The starting design is an antibody Fv that settles into no reliable pose on its target, a DUF4087 domain-containing protein from Gammaproteobacteria.

Target sequence: MKYFVILVSCIIIFSLWPSWSDGPYEVYWIDGEKSLGYSLGEGAYIRRIESPRKMEANEKYISMYACPDDSCGFYYIDKTKDHQFAEASEFVFGPYTKAKFMELQQTMLLPKLDTE

Starting design: VH: DVQLQESGPSLVKPSQTLSLTCSVTGDSIRRNLWSWIRKFPGNRLEYMGYVTSAGIALYNPSLKSRISITRDTSKNQYYLDLNSVTTEDTATYYCANGSLSYWGQGTLVTVSA VL: DIVLTQSPATLSVTPGNSVSLSCRASQSVGNLLHWYQQKSHESPRLLIKYADELESGIPSRFRGRGRGTRFRLSINSVETEDFGMYFCQQSAGTTLTFGGGTKLEIK

This is the structural model for those sequences.
């Protein structure tokens, strides 16, 4: 009980980072950098986007706010085209401004992000 | 746009290692996937494997015991090593990106005594 | 491995006529089937991705269709520059595989 409380306190700080997943898409930490990756199994993955902050998924898409190279913008992934041999440019779209992304959310029915 | 170019020997003796270099311009090999493909006499294409953005290589199971794909991000190059070659490894070797939308010009490697 | 069977092996056609090439997969690949052209002494050229999406810069006389295990590549009004080898390729399996090819030649 007591060691569990101490361990939980330390792990809560790290485990409160979103443990987000959606099918093969998982959040990974490599060399202190957060990435959204496509899992290949056995601990291997292909990086899809760096520095994700917010993510929401529906059946076809993942909406994201991310800051690769400290430059933030809005992105979406077309999950219907993604596979282990695909190029990121084929199915990761962005960066978009907030205004443009809100337009895309409506026209394409992208998952809504909490943009507050 | 992305450009890829193969380089290496055109003749290799049986039992030796075939070693090729792919030089990439227009994109960083730290991103995306980078592939090797070969075309045998008779127009049969074989996907050999790829190296990921994380530097992990995945191989066609038929070659797994003999193949190595590595990279040097500082030179923006990636490499193919195929060990213990036989005359059946005579083919045109191509490097390509992950989606196979950009291909090198190809290099014919003949394995002959 | 997913085996792709292309037919016919050779297709002879007079320029101006239309043709259709077949690719059949040993198991479903969804829409993860792609078409390439390769002329003598050239690298393969991507024509169609994801069964029916025309690659940028490819003439609209090329059209792909199909899903699952049966796919076709159509060329409307064949031009002399279209002669060469055509390959289908799948990306659904644990490794990529190619079909054996169809040679398109002048009749």
């Amino acid at each position: 009980m007591k060691y569990f409380v101490i361990l939980v306190s330390c792990i809560i700080i790290f485990s409160l980072w979103p443990s987000w997943s959606d099918g093969p898409y998982e959040v990974y930490w490599i060399d202190g950098e957060k990435s959204l990756g496509y899992s290949l199994g056995e601990g291997a993955y292909i990086r899809r986007i760096e520095s994700p902050r917010k993510m929401e998924a529906n059946e076809k898409y993942i909406s994201m706010y991310a800051c690769p190279d400290d430059s933030c913008g809005f992105y979406y992934i077309d999950k219907t085209k993604d596979h282990q041999f695909a190029e990121a440019s084929e199915f990761v779209f962005g960066p978009y401004t907030k205004a443009k992304f809100m337009e895309l959310q409506q026209t394409m029915l992208l998952p809504k992000l909490d943009t507050e | 746009d992305v450009q890829l170019q193969e380089s290496g020997p055109s003749l290799v003796k049986p039992s030796q290692t075939l070693s090729l270099t792919c030089s990439v311009t227009g994109d960083s090999i730290r991103r995306n996937l980078w592939s090797w493909i070969r075309k045998f006499p008779g127009n049969r294409l074989e996907y050999m494997g790829y190296v990921t953005s994380a530097g992990i290589a995945l191989y066609n199971p038929s070659l797994k015991s003999r193949i190595s794909i590595t990279r040097d991000t500082s030179k923006n190059q990636y490499y193919l090593d195929l060990n213990s070659v036989t005359t059946e490894d005579t083919a045109t070797y191509y490097c390509a990106n992950g989606s196979l939308s950009y291909w090198g010009q190809g290099t014919l490697v003949t394995v002959s005594a | 491995d997913i085996v792709l069977t292309q037919s016919p092996a050779t297709l002879s056609v007079t320029p101006g006529n239309s043709v259709s090439l077949s690719c059949r997969a040993s198991q479903s690949v969804g829409n993860l089937l792609h078409w390439y052209q390769q002329k003598s002494h050239e690298s393969p050229r991507l024509l169609i991705k994801y069964a029916d999406e025309l690659e940028s810069g490819i003439p609209s006389r090329f059209r792909g269709r199909g899903r699952g295990t049966r796919f076709r590549l159509s060329i409307n009004s064949v031009e002399t520059e279209d002669f060469g080898m055509y390959f289908c390729q799948q990306s659904a399996g644990t490794t990529l595989t190619f079909g054996g090819g169809t040679k398109l030649e002048i009749k």

Every structure here, and every gain, loss or tie, is computed rather than measured. Binder residues carry HC (heavy chain) or LC (light chain) and are numbered sequentially along each chain. Unprefixed residues are the target's.

## Variant 1

True or false: HC N32Y, in CDR-H1, strengthens binding.

Prediction: False; binding is essentially unchanged. The pose stays uncertain, and the starting design remains the current lead.

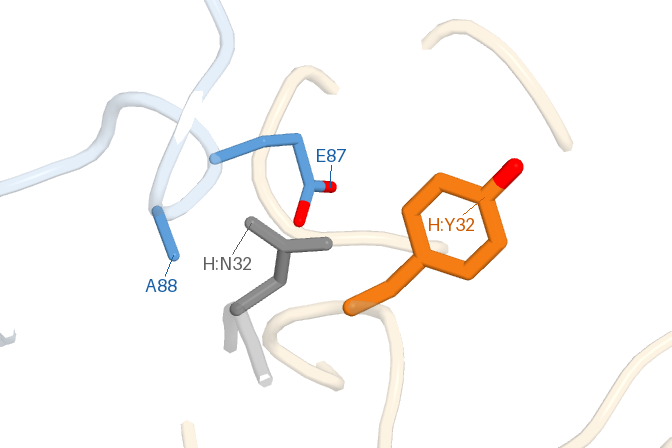
HC N32Y near Glu87 and Ala88, with the old side chain gray, the new one orange and target residues blue. Only one of the repeated predictions is pictured each time, with dashes for its possible hydrogen bonds; a bond that most other predictions lack is treated as absent in the text.

## Variant 2

Following HC L58H + LC Y50N + LC G93H, in CDR-H2, L2 and L3, how does the binder compare?

Prediction: It binds worse than the current lead. No dependable pose exists to explain why.

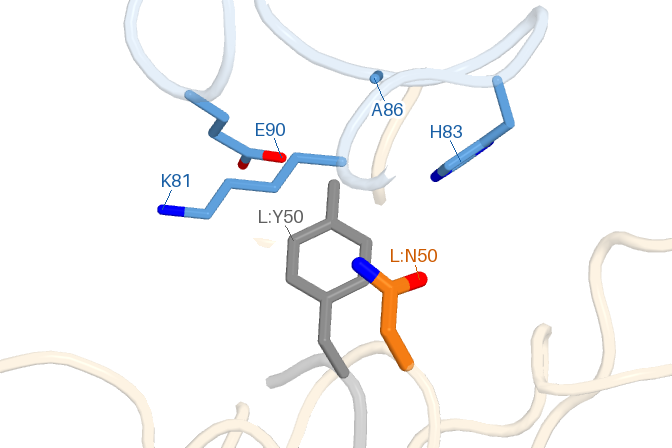
LC Y50N near His83 and Glu90.

## Variant 3

Should HC G55R, which adds a positive side chain to CDR-H2, be considered a gain-of-binding swap?

Prediction: Yes, it gains greatly and becomes the current lead. A pose emerges, yet HC Arg55 makes no consistent target contact, leaving the gain unexplained.

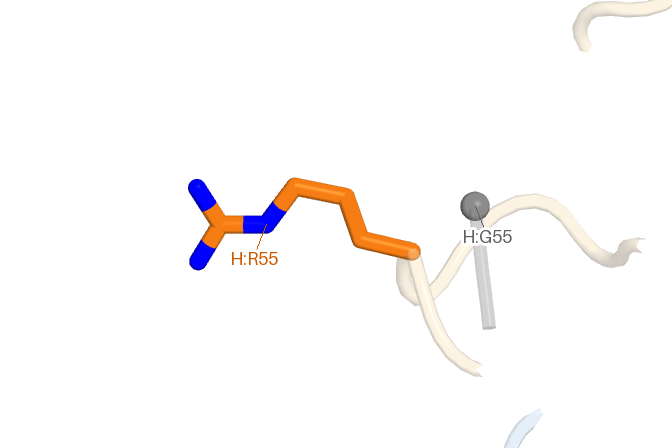
HC G55R, with the old binder laid onto the new pose and no target residue close enough to draw.

## Variant 4

HC Ile56, in CDR-H2, rests against Ala44. Where does HC I56T stand?

Prediction: Ahead, making it the current lead. The smaller, polar threonine still meets Ala44. HC Thr52 and HC Ser53 lose hydrogen bonds to the target backbone, so the contacts offer no clear reason.

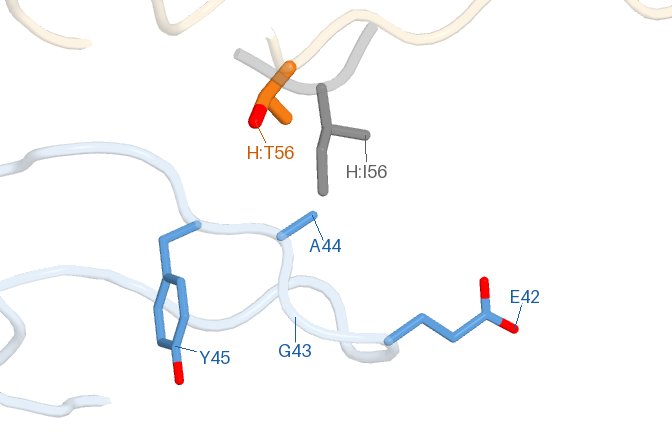
HC I56T near Ala44 and Tyr45.

## Variant 5

LC Leu96, in CDR-L3, leans on Phe85. Does LC L96Y represent an improvement?

Prediction: No, a large regression. The pose becomes uncertain, perhaps because tyrosine is too bulky to fit beside Phe85.

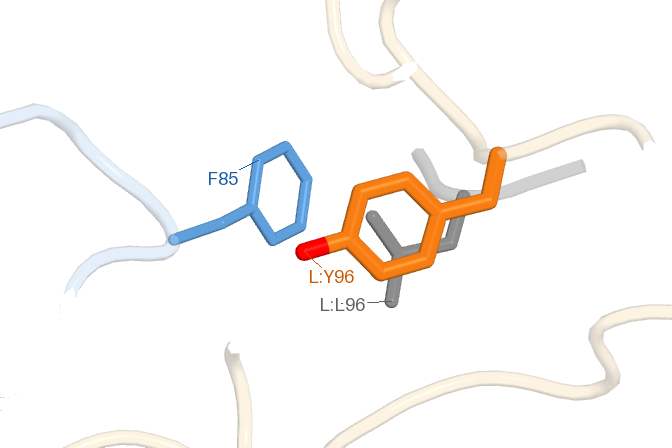
LC L96Y near Phe85.

## Variant 6

HC Tyr50 hydrogen-bonds to Gln84 and, like LC Ser91, touches Phe85; LC Leu32 meets His83. True or false: HC Y50F + LC L32N + LC S91R strengthens binding.

Prediction: False; binding gets much weaker. LC Arg91 forms a salt bridge with Glu90, but LC Lys49 loses its own. Phenylalanine lacks the hydroxyl for Gln84, and LC Asn32 only grazes His83. Any of these may contribute.

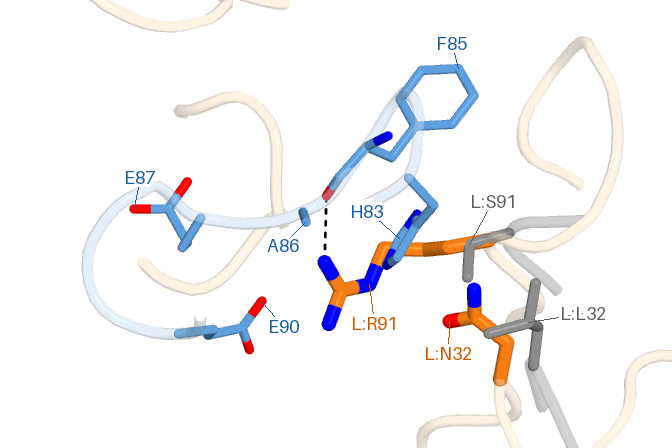
LC S91R + LC L32N near His83, Phe85 and Glu90.

## Variant 7

LC Thr94, in CDR-L3, just brushes Gln84 and Phe85. Following LC T94Y, how does the binder compare?

Prediction: It binds far worse. The ring adds no real packing, and polar links from HC Ser99 to Glu87 and LC Lys49 to Glu90 disappear, suggesting an unfavorable shift despite new contacts elsewhere.

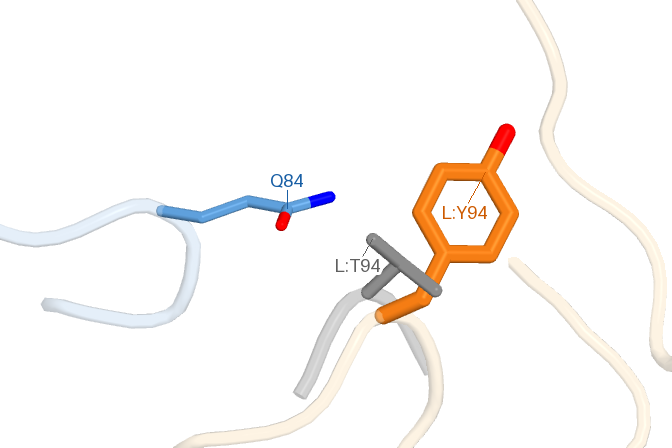
LC T94Y near Gln84.

## Variant 8

HC Arg31 lies against Arg47 and pairs with Glu50, HC Ala54 grazes Asp31, and LC Gly30 has no regular partner. Should HC R31L + HC A54D + LC G30E count as a gain?

Prediction: Yes, it gains binding and becomes the current lead. HC Asp54 salt-bridges Arg47, hydrogen-bonds to Tyr28 and touches Ile30. HC Leu31 still meets Arg47 and Glu50, while LC Glu30 stays unengaged. Removing positive charge and adding negative charge around Arg47 plausibly helps, though no swap is isolated.

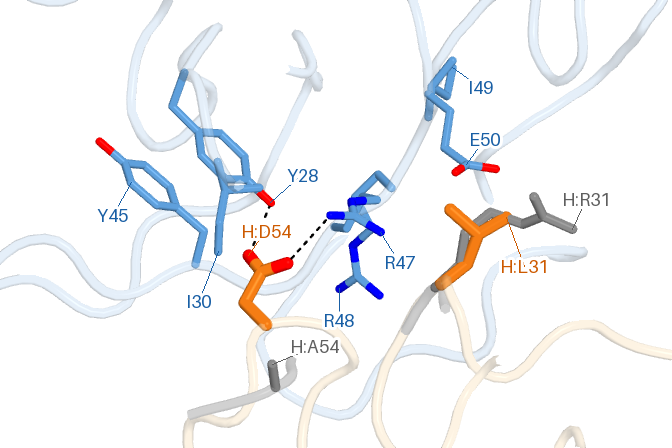
HC R31L + HC A54D near Tyr28, Arg47 and Glu50.

## Variant 9

In CDR-H2, HC Thr52 skims Tyr45 and Ile46, HC Asp54 pairs with Arg47, and HC Arg55 now pairs with Asp31. Where does HC T52N + HC D54E + HC R55G stand?

Prediction: Far behind the current lead. Glutamate keeps aspartate's partners, and HC Asn52 bonds to Tyr45's backbone. Losing the Asp31 bridge and HC Asn32's backbone bond to Arg47 may outweigh that.

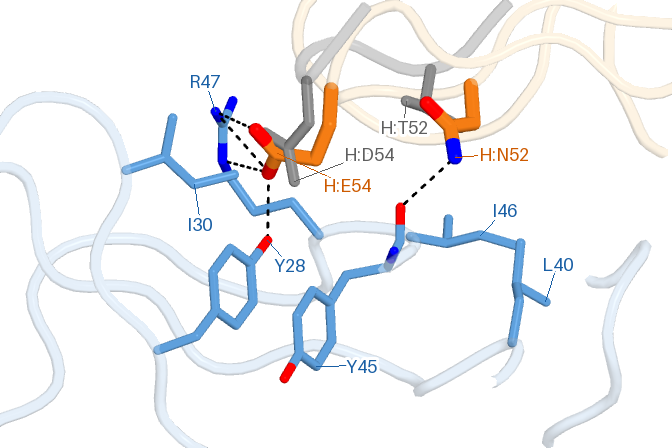
HC D54E + HC T52N near Tyr28, Tyr45 and Arg47.

## Variant 10

HC Leu33 nestles among Ile46, Gln84 and Phe85; HC Thr56 meets Ala44, and LC Ser91 meets Phe85. Is HC L33P + HC T56K + LC S91G an improvement?

Prediction: No, a severe regression. Lysine keeps Ala44, but proline retains only Ile46 and glycine hardly reaches Phe85. CDR-H1 also loses backbone bonds to Arg47, possibly because proline distorts the loop.

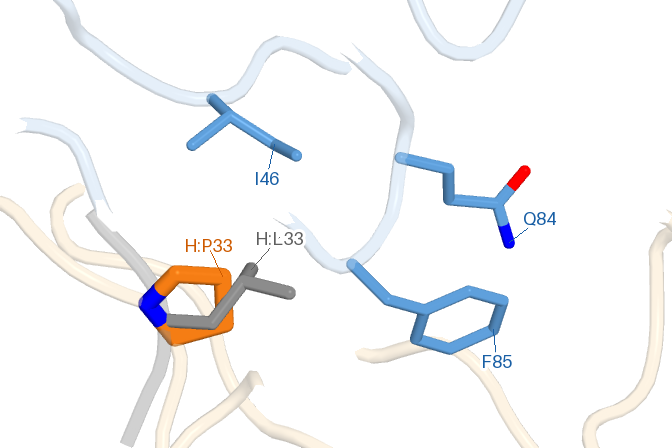
HC L33P near Ile46, Gln84 and Phe85.

## Variant 11

HC Leu33 sits against Ile46, Gln84 and Phe85, LC Thr94 brushes the latter pair, and HC Ser99 hydrogen-bonds to Glu87. True or false: HC L33Y + HC S99W + LC T94S strengthens binding.

Prediction: False; binding weakens sharply. No reliable pose remains, and the new aromatic rings may overcrowd the interface.

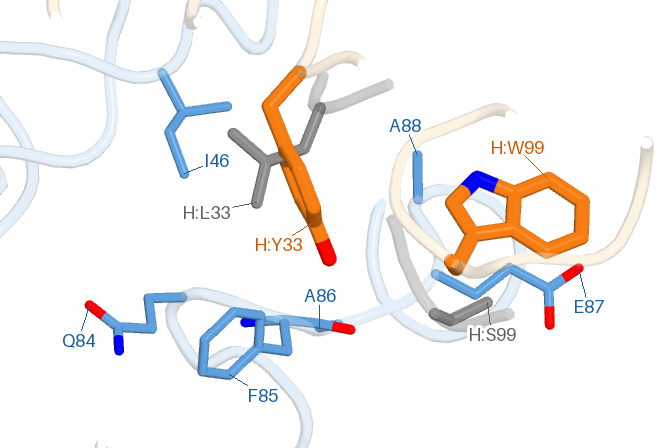
HC L33Y + HC S99W near Ile46, Phe85 and Glu87.

## Variant 12

HC Ser53, in CDR-H2, scarcely reaches Arg47. Following HC S53Q, how does the binder compare?

Prediction: It binds much worse. Glutamine presses against Arg47 and bonds to its backbone, while HC Asn32 loses its bonds to Arg47 and Arg48. The longer side chain seems to displace CDR-H1.

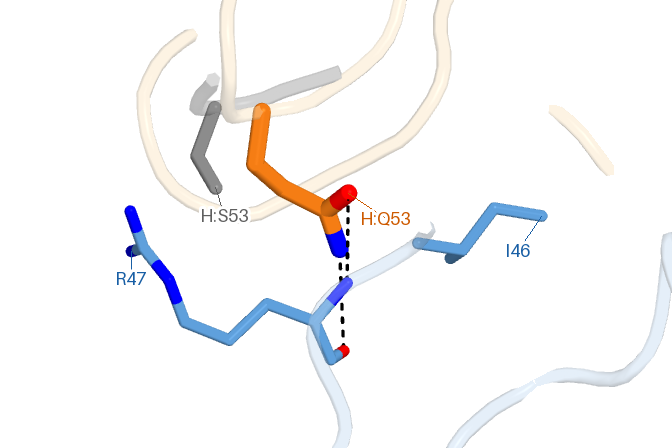
HC S53Q near Ile46 and Arg47.

## Variant 13

HC Arg30, in CDR-H1, salt-bridges Glu50 and Asp69, and its backbone bonds to Arg47. Should HC R30N be considered a gain?

Prediction: No, it loses binding. Asparagine hydrogen-bonds to Arg47 and Glu50, but these neutral links probably cannot replace the salt bridges.

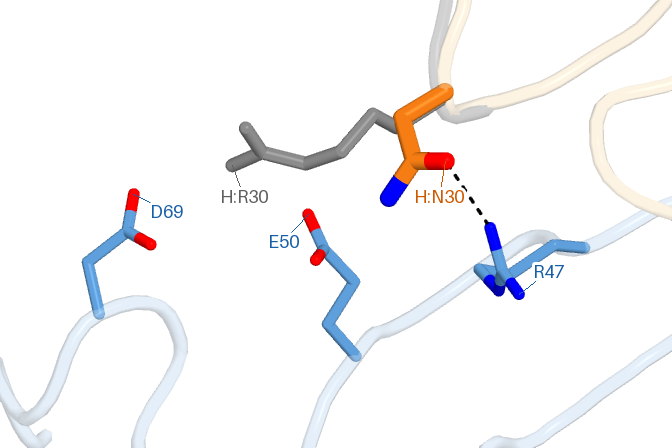
HC R30N near Arg47, Glu50 and Asp69.

## Variant 14

HC Leu33 contacts Ile46, Gln84 and Phe85, HC Ser99 bonds to Glu87, and LC Tyr50 bonds to His83 and Glu90. Where does HC L33I + HC S99R + LC Y50G stand?

Prediction: Far behind. HC Arg99 gains a Glu90 salt bridge, but isoleucine misses Gln84, glycine abandons tyrosine's contacts, and CDR-H3 loses its hydrogen bonds to Glu87. The cost may be shared.

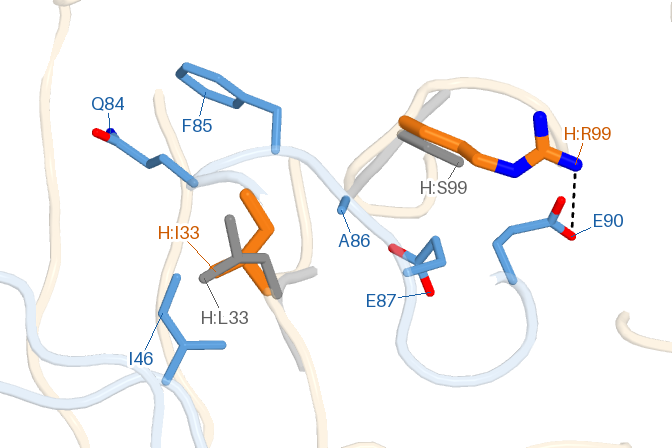
HC S99R + HC L33I near Ile46, Phe85, Glu87 and Glu90.

## Variant 15

HC Asn32 bonds to Arg47 and Arg48, HC Asp54 pairs with Arg47, and LC Ser91 touches Phe85. Does HC N32S + HC D54E + LC S91V improve binding?

Prediction: No, a regression. Glutamate preserves its partners and valine adds His83, but HC Ser32 turns to Glu87 and HC Arg30 loses its salt bridges. A shifted CDR-H1 is a plausible cause.

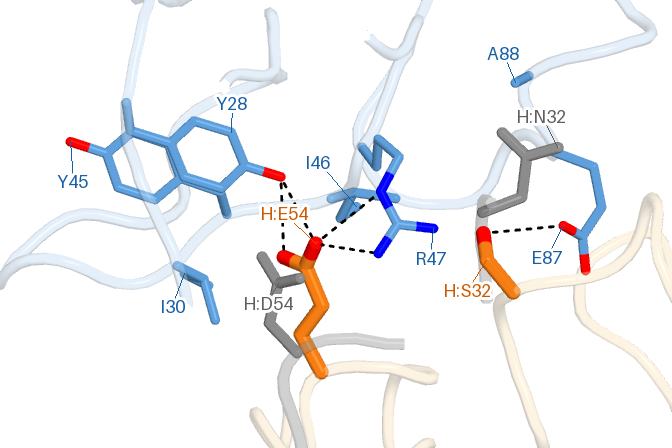
HC D54E + HC N32S near Tyr28, Arg47 and Glu87.

## Variant 16

HC Leu33 spans Ile46, Gln84 and Phe85. True or false: HC L33S alone strengthens binding.

Prediction: False; binding gets far weaker. Serine merely grazes Ile46, and neighboring CDR-H1 bonds to Arg47 and Arg48 vanish. Leucine's hydrophobic bulk probably anchors the loop.

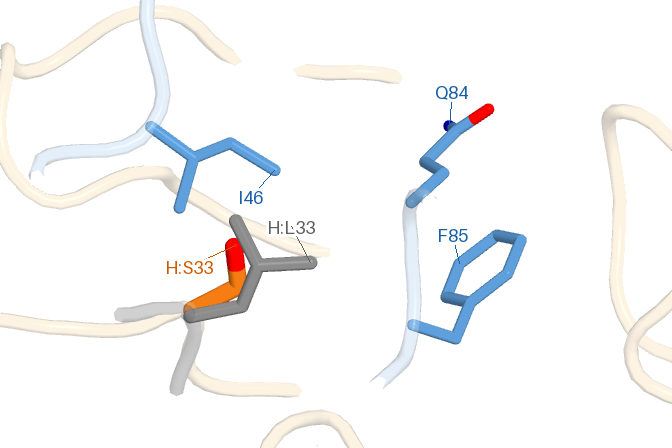
HC L33S near Ile46, Gln84 and Phe85.

## Variant 17

HC Asn32 pairs backbone to backbone with Arg47 and hydrogen-bonds to Arg48. Following HC N32W, how does the binder compare?

Prediction: It binds comparably, so the current lead stays. Tryptophan keeps the backbone bond and lies against Arg48, Ala88, Phe91 and Val92, which may offset the lost side-chain bond.

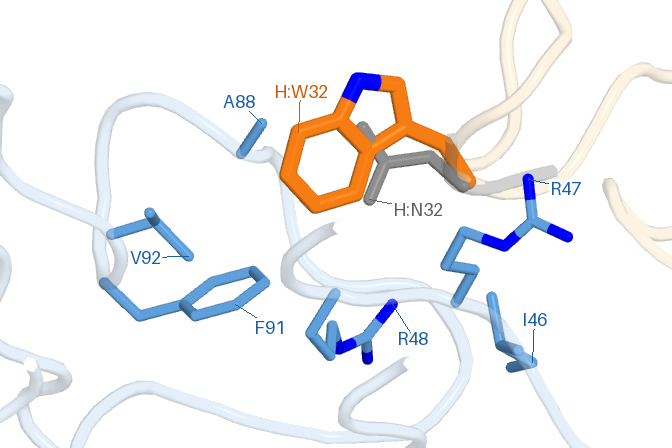
HC N32W near Arg48, Ala88, Phe91 and Val92.

## What this target wants

The best design is variant 8, carrying HC R31L + HC A54D + HC G55R + HC I56T + LC G30E. It is predicted to bind far better than the start, with moderate confidence in its interface.

Final design: VH: DVQLQESGPSLVKPSQTLSLTCSVTGDSIRLNLWSWIRKFPGNRLEYMGYVTSDRTALYNPSLKSRISITRDTSKNQYYLDLNSVTTEDTATYYCANGSLSYWGQGTLVTVSA VL: DIVLTQSPATLSVTPGNSVSLSCRASQSVENLLHWYQQKSHESPRLLIKYADELESGIPSRFRGRGRGTRFRLSINSVETEDFGMYFCQQSAGTTLTFGGGTKLEIK

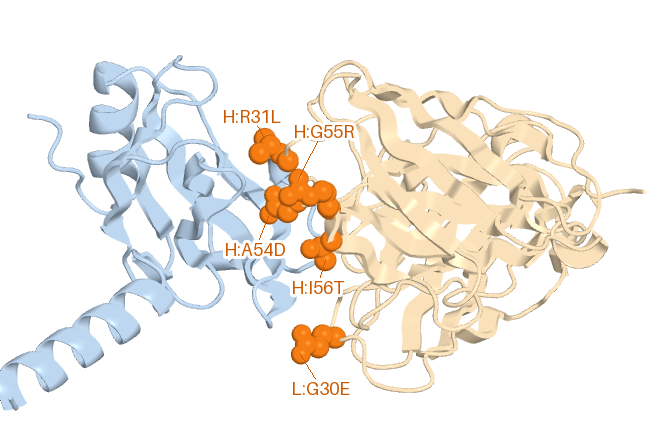
The final complex, target pale blue and binder pale orange, with side chains that differ from the start as orange spheres.

The predictions favor a snug hydrophobic center around Phe85, with leucines at HC 33 and LC 96, joined by HC Tyr50 and the small LC Ser91. Beside it, HC Asn97, HC Ser99 and HC Ser101 hydrogen-bond to Glu87, LC Tyr50 and LC Lys49 engage Glu90, and LC Leu32 meets His83.

They also favor complementary charges: HC Arg30 for Glu50 and Asp69, HC Arg55 for Asp31, and acidic HC Asp54 with neutral HC Leu31 for Arg47. Threonine is preferred to isoleucine at HC 56. HC 32 accepts asparagine or tryptophan, both of which keep the backbone pairing with Arg47.

They disfavor shrinking HC Leu33 to serine, removing HC Arg30's charge, and adding bulk at HC 53, LC 94 or LC 96. Here, a new contact is often a poor trade when it displaces established ones.